# Side-chain replacements in a minibinder for an aminoglycoside acetyltransferase

The surface this binder covers on bacterial aminoglycoside N(6')-acetyltransferase type 1 is an exposed strand edge flanked by helices, with hydrophobic patches and an acidic stretch. The 94-residue minibinder lays its own strand along that edge and brings helices in beside it. All structures and binding effects here are computed, and none are measured.

Target sequence: MRTALWPETDDAHLDEIARYFAGTLNEPLAVLLACDNDGTPLGFIELNLRKYAEGCETDRIGYVEGWYVEPHVRRRGIGRALFAAGETWARAQGCTEMASDTELNNEVSFAAHRALGYEETDRIICFRKEL

Starting binder: SEGPPVYDRTDGFSIYRLRPSPAQRRRAAELAQDPEFREFEESLPQRPSYRRRRRSAARAGDPDSPSGRRVRDLLTEFLSEVVREYREALLAAQ

Predicted complex (target, then binder):
């Protein structure tokens, strides 16, 4: 039942929100929840402060760690409103830059960030070798 | 918590900052001290951000293991209760 409210949210986002409530991690520093007039949750955004992000020039950056909007309400501007609220939060934290990241194969997230005015800065190729 | 909205309803929804209640913080802290929860966290794939350095790249565990599934169910249940409590508090305030 609970997964039905957030069927497309991965385990990492669930864990980050639980850690926020536990106070065991410094992230996320804020979680914003969108609700309709009946109190039904429609989406959320997870916000943090980072000292470094690709393409940023300051050491105090508002960072979107994750976000989600229910599929059946996605064309209502809820995602845009969540990001706008997160940017307001970041300004209140003294930030002049806002950043985020996404996986290269996540075209939906990539298009959403571009539509919200974010500019691509870097792509990262990671390597690993087991010893 | 019944904090004021940070975005008032102009399109049929409002945005609120979630503030942990004392009870929610205690329940989350109990979960965070569970050894299975710590093992589950170490097994999660992390967001692709090199600044946070992903420990999971070297983790042996799989979130889909029996222990990982149990912890995931507990996390999902906890977060669903938090969301439901916020919803109930919002409705009672109006």
């Amino acid at each position: 039942m609970r997964t039905a409210l957030w069927p497309e949210t991965d385990d990492a986002h669930l864990d980050e929100i639980a850690r926020y409530f536990a106070g065991t991690l410094n992230e996320p520093l804020a979680v914003l929840l969108a609700c309709d007039n009946d109190g039904t949750p429609l989406g959320f955004i997870e916000l943090n402060l980072r000292k470094y992000a690709e393409g940023c020039e300051t050491d105090r950056i508002g960072y979107v760690e994750g976000w989600y909007v229910e599929p059946h309400v996605r064309r209502r501007g809820i995602g845009r409103a969540l990001f706008a609220a997160g940017e307001t939060w970041a300004r209140a934290q003294g930030c002049t830059e806002m950043a985020s990241d996404t996986e290269l194969n996540n075209e939906v997230s990539f298009a959403a960030h571009r539509a919200l005015g974010y500019e691509e800065t870097d792509r990262i190729i990671c390597f690993r070798k087991e010893l | 918590s019944e904090g004021p909205p940070v975005y008032d309803r102009t399109d049929g929804f409002s945005i609120y900052r979630l503030r942990p209640s004392p009870a929610q913080r205690r329940r989350a802290a109990e979960l965070a001290q569970d050894p299975e929860f710590r093992e589950f966290e170490e097994s999660l794939p992390q967001r692709p951000s090199y600044r946070r350095r992903r420990r999971s790249a070297a983790r042996a565990g799989d979130p889909d293991s029996p222990s990982g599934r149990r912890v995931r169910d507990l996390l999902t249940e906890f977060l669903s209760e938090v969301v439901r409590e916020y919803r109930e508090a919002l409705l009672a305030a109006q």

Each mutant is compared with the parent sequence, meaning the best design up to that point. Replacements are always in the binder, and target residues are labelled as such.

## P63R

Following P63R, the binder is predicted to bind about as tightly as the parent sequence. The loop proline has no steady contact, and arginine only grazes target D11, apparently too little to matter despite the opposite charges. Proline stays.

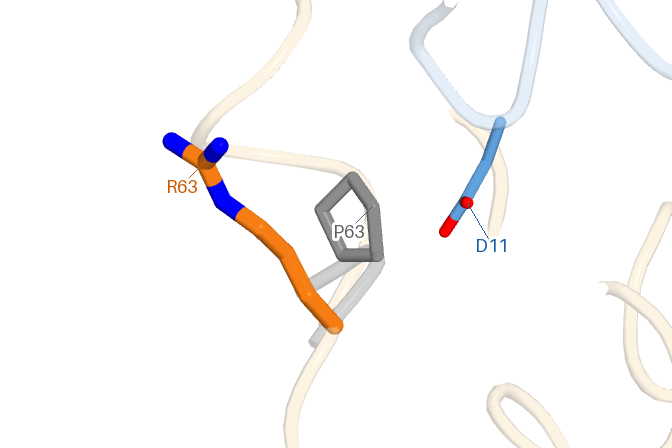
P63R near target D11, with the old side chain gray, the new one orange and target residues blue. Dashes in these pictures mark polar contacts in a single prediction; the discussion ignores those that don't recur across predictions.

## P5V

The P5V mutant's predicted grip is tighter than before. Neither residue makes steady contact from this loop, so any effect is probably indirect. The pose shifts: binder Y7 gains target L32, binder F37 meets target A18, and binder R87 hydrogen-bonds to the backbone of target D36. Removing proline's backbone constraint may allow this reseating. P5V joins the parent sequence.

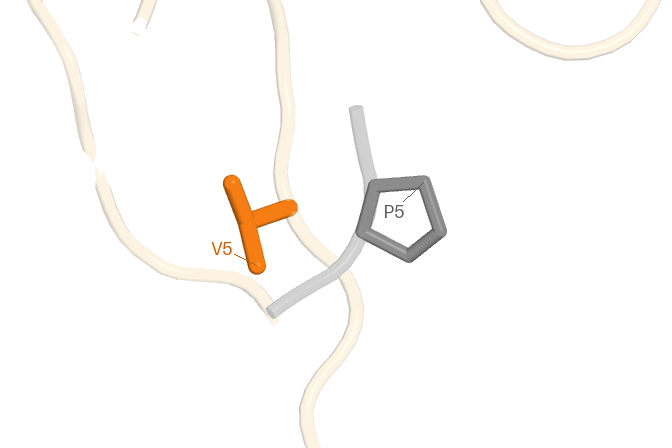
P5V, with the old binder laid onto the new pose and no target residue close enough to draw.

## A29R and S80R

When A29R and S80R are applied, binding should strengthen. Both original helix residues barely reach the target. Now R29 rests against target A22, while R80 hydrogen-bonds to target T40. Longer side chains plausibly bridge these gaps, though neither can be credited individually. Both are carried forward.

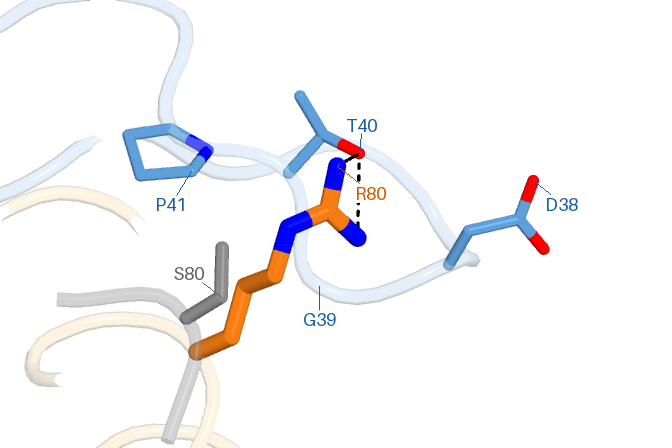
S80R beside target D38, G39, T40 and P41.

## R17D and D64S

Following R17D and D64S, the binder is expected to bind far less tightly. On the pairing strand, R17 lies against target L32 and W89, whereas aspartate keeps only L32. The bond from binder R80 to target T40 also goes. Loop position 64 has no steady contact either way, making the loss of arginine's reach the likelier, though unisolated, cause. Both are dropped.

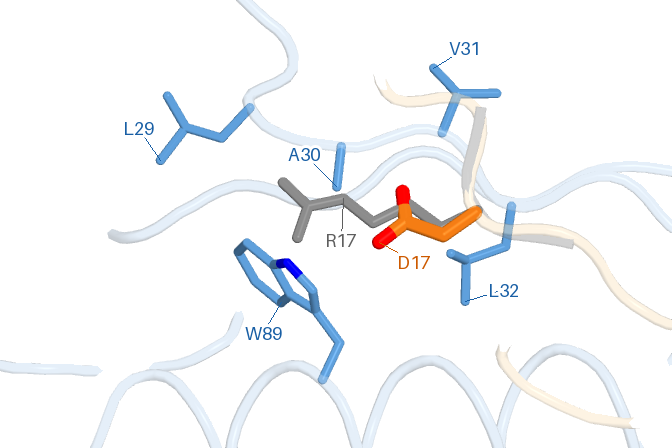
R17D with target L29 through L32 and W89.

## R17G and R80E

This mutant's modelled grip is much looser than the parent's. G17 scarcely brushes target V31 and L32, E80 loses the bond to target T40, and the pose shifts. Glycine offers no side chain to pack and tends to destabilize strands, while glutamate cannot donate arginine's hydrogen bonds. Either could be responsible, and neither is kept.

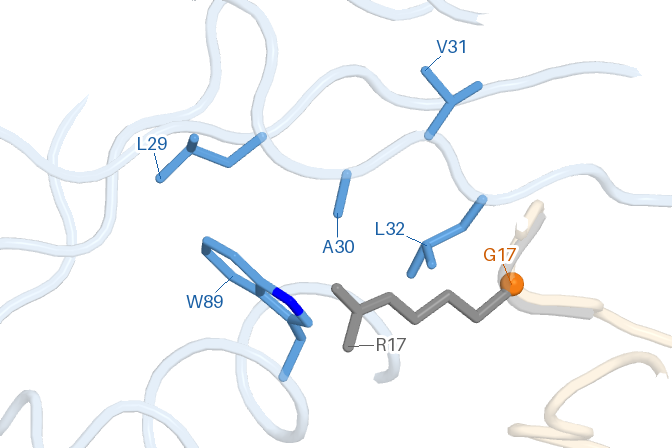
R17G with target L29 through L32 and W89.

## R52W

With R52W, predicted binding persists essentially unchanged. The loop's backbone hydrogen bond to target R50 disappears, and tryptophan finds no steady partner. A large ring seems to add little without a surface to settle on. The parent sequence stands.

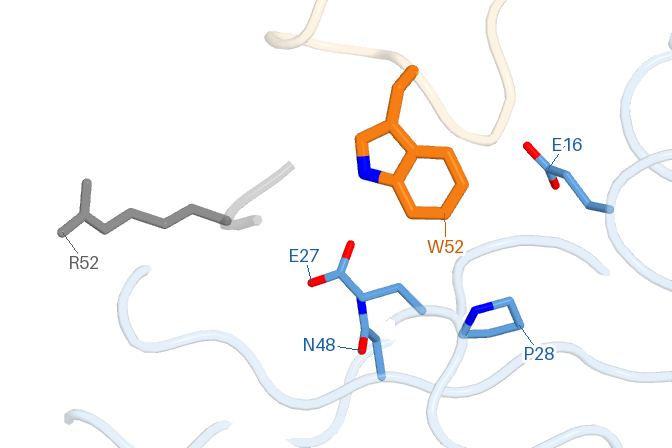
R52W near target E16, E27, P28 and N48, with the old binder laid onto the new pose.

## R53K

Following R53K, the binder should hold about as tightly as before. Arginine only skims target R50, and lysine keeps the charge while making no steady contact, so little appears to be at stake in this loop. R53 is retained.

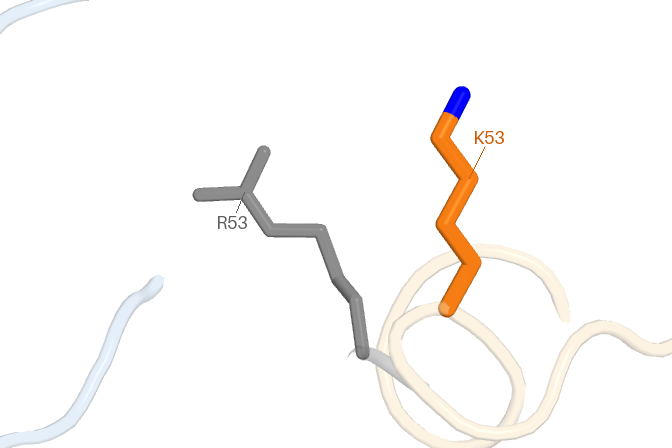
R53K, with the old binder laid onto the new pose and no target residue within drawing range.

## D64R and R72Q

The predicted grip of this mutant is no tighter or looser. R64 goes from no steady contact to a glancing one with target E8. On helix 4, Q72 gives up arginine's salt bridge to target E70, keeps target L14 and adds target W6. These gains and losses may cancel. Neither replacement is adopted.

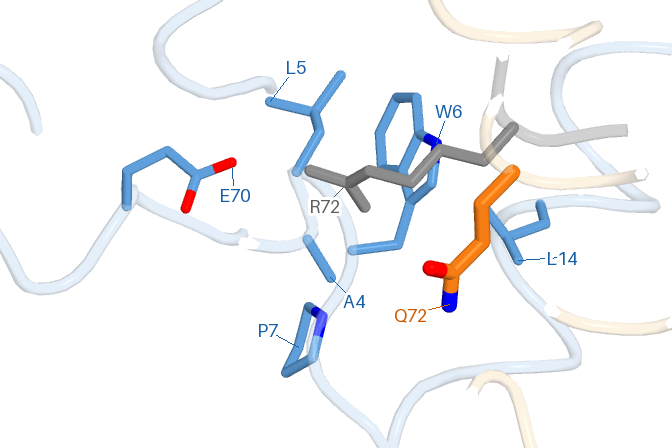
R72Q among target A4 through P7, L14 and E70.

## Y7F and A60L

When Y7F and A60L are applied, computed binding stays about level. Without its hydroxyl, the ring on strand 1 still covers target A85 and T88 but loses target L32 and W89. L60 reaches target E8, where alanine had no steady contact, although leucine cannot complement that charge. Whether the effects offset or are both small is unclear. The parent sequence is unchanged.

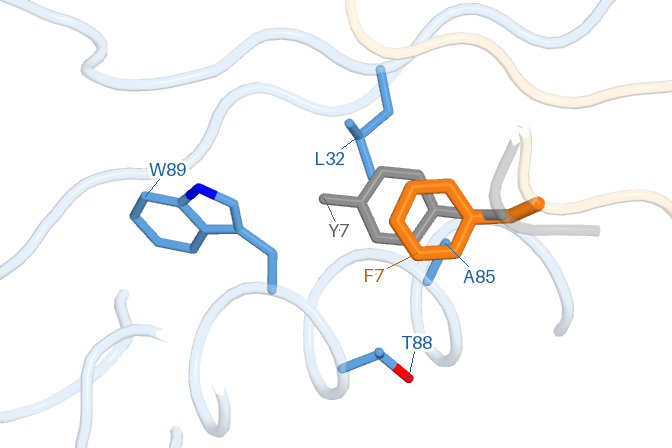
Y7F with target L32, A85, T88 and W89.

## L18K

Following L18K, binding is predicted to be far weaker, and no reliable pose emerges. L18 sits just past the pairing strand, nestled against target F21, V31 and L33, with backbone hydrogen bonds to target Y20 and V31. Burying a charge in that hydrophobic spot is probably costly. Leucine stays.

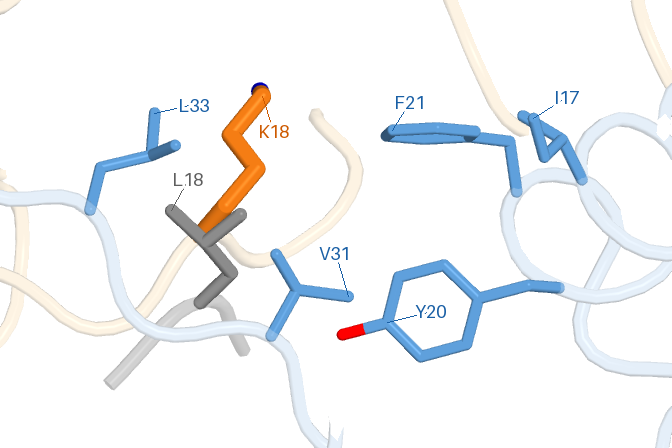
L18K with target I17, Y20, F21, V31 and L33.

## Q46Y

The Q46Y mutant's expected grip is about the same as before. Neither side chain engages the target steadily from this loop. Nearby binder Y50 picks up target E16, with no apparent benefit, and the replacement is set aside.

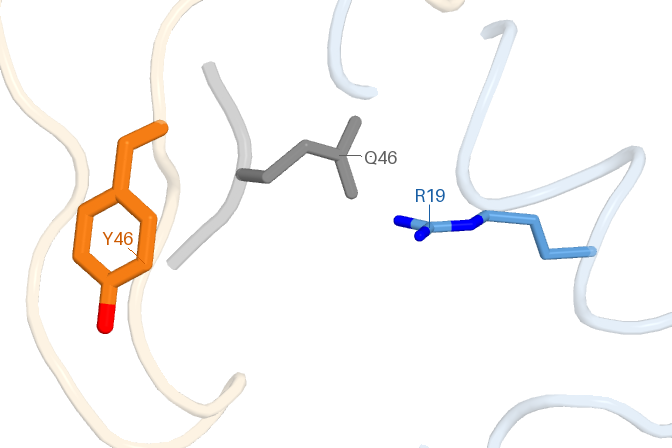
Q46Y near target R19.

## L18H

When L18H is applied, binding should weaken sharply. Again, the model cannot place the binder confidently. Histidine is usually neutral, so charge alone is unlikely to explain both results here. The site formed by target F21, V31 and L33 seems to need leucine's nonpolar character, its shape or both. L18 remains.

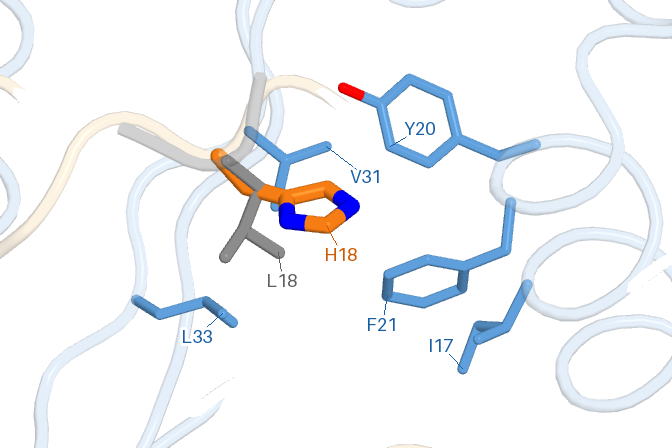
L18H with target I17, Y20, F21, V31 and L33.

## R87P

Following R87P, the binder is predicted to bind much less tightly. R87, on helix 4, hydrogen-bonds to the backbone of target D36 and N37. Proline loses both partners and may also distort the helix. The pose shifts, and binder L79 leaves target L33 and P41. The mutant is discarded.

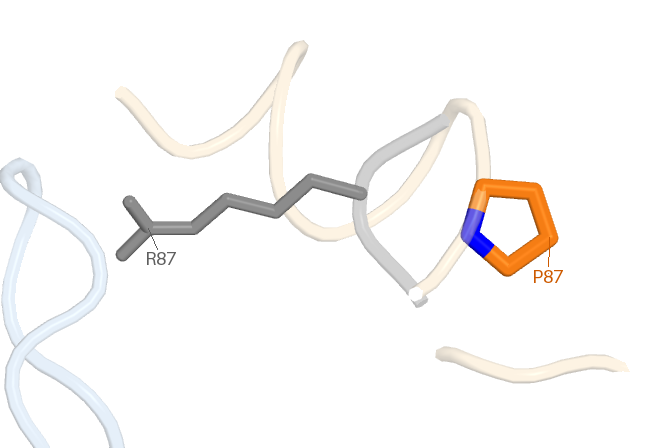
R87P, with the old binder laid onto the new pose and no target residue near enough to show.

## R52Q and R87I

This mutant's computed grip is far looser. Q52 loses the backbone bond to target R50. I87 lies against target M1, G39 and P41, but its side chain cannot form arginine's hydrogen bonds. The pose moves, and binder L18 and L79 both lose target L33. Neither replacement is kept.

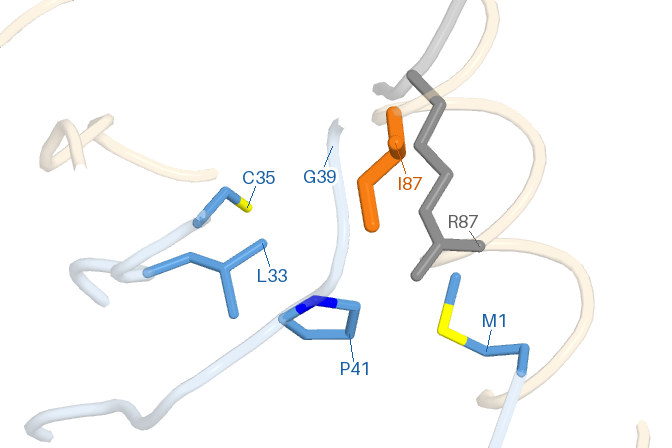
R87I with target M1, L33, C35, G39 and P41, the old binder laid onto the new pose.

## R52Q

With R52Q alone, binding should remain about the same, even though the bond to target R50 is again missing. That points to R87I as the problem in the preceding pair. Since isoleucine and proline both fare badly there, lost hydrogen bonding is a better shared explanation than a kinked helix. The parent sequence keeps R52.

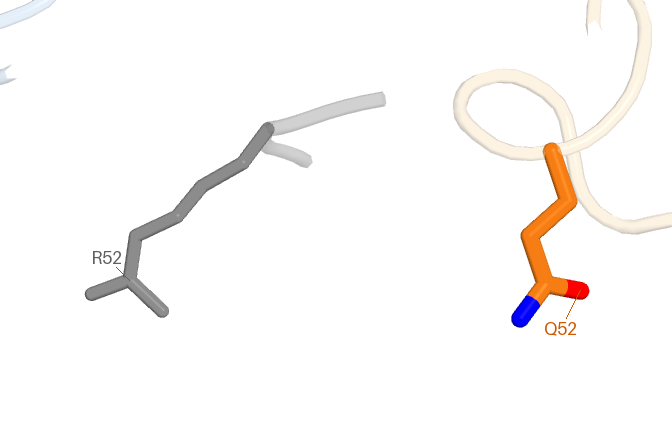
R52Q, with the old binder laid onto the new pose and no target residue close enough to draw.

## A28M

Following A28M, the binder is expected to bind more tightly. Alanine on helix 1 already touches target F21 and A22, and methionine keeps these while extending to target A18. Its flexible, nonpolar chain probably fills spare room over the small alanines. A28M enters the parent sequence.

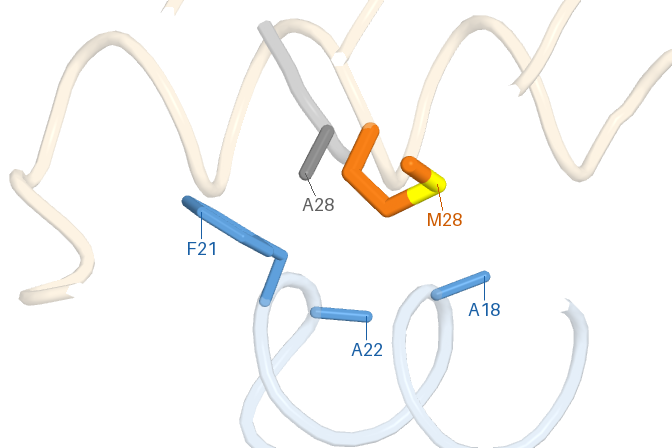
A28M against target A18, F21 and A22.

## F13Y and F40W

The predicted grip of this mutant is tighter than the parent's. On the pairing strand, Y13 keeps phenylalanine's contacts with target I78 and A81. On helix 2, F40 only touches target D11, whereas W40 also hydrogen-bonds to it and spreads over target L14 and D15. Binder L75 loses target L14 and A18, and binder I15 loses target A85. An indole, offering both a broad face and an NH donor, suits this acidic and hydrophobic patch, but the two replacements are never separated. Both are kept.

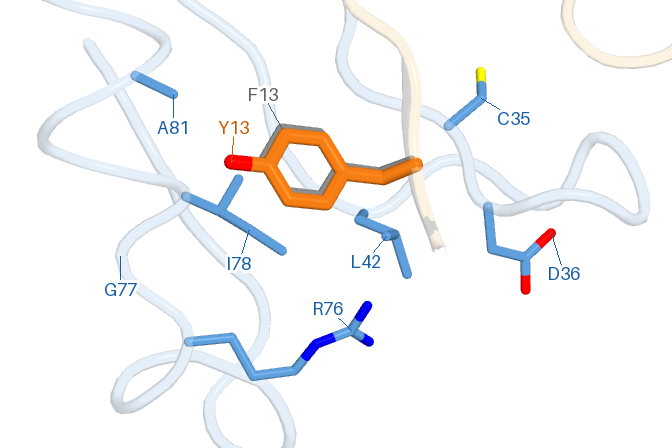
F13Y with target C35, D36, L42, R76, G77, I78 and A81.

## The resulting design

The best design overall combines P5V, F13Y, A28M, A29R, F40W and S80R. It is predicted to bind far better than the starting binder, with a confidently modelled interface.

Final binder: SEGPVVYDRTDGYSIYRLRPSPAQRRRMRELAQDPEFREWEESLPQRPSYRRRRRSAARAGDPDSPSGRRVRDLLTEFLREVVREYREALLAAQ

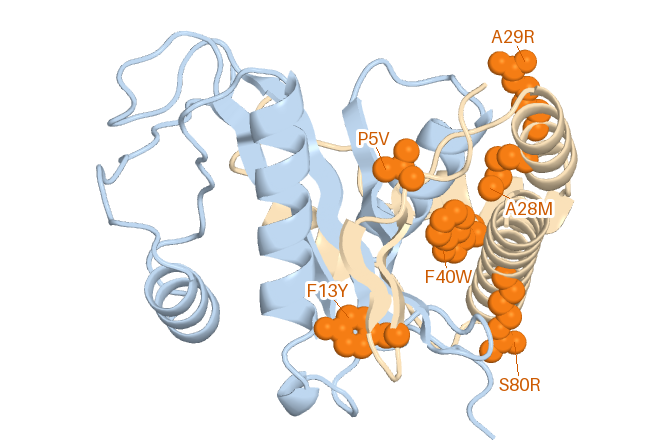
The final complex, with the target pale blue, the binder pale orange and side chains that differ from the start as orange spheres.

## What this target wants

The predictions favor a strand-pairing core, with the backbone of binder S14, Y16 and L18 bonded to target C35, L33 and V31. Keep leucine at 18, where both polar alternatives undo the pose. Aromatics at binder 7 and 13, together with I15, cover the target helix running from I78 to W89. Arginine is the safest choice at 17, although shorter residues appear there only in double mutants.

Around that core, the models favor nonpolar bulk near target F21, supplied by binder M28, F78, L79 and V82. Hydrogen-bond donors suit the rim: binder R87 for the backbone of target D36 and N37 and, on evidence from paired replacements, R29 for target A22, R80 for target T40 and W40 for target D11. Valine is preferred to proline at binder 5, apparently indirectly.

Avoid trading the hydrogen bonds of binder R87 for hydrophobic contact or putting proline there. Expect little predicted gain from binder loop positions 46, 52, 53 and 63, where none of the new side chains finds a steady partner.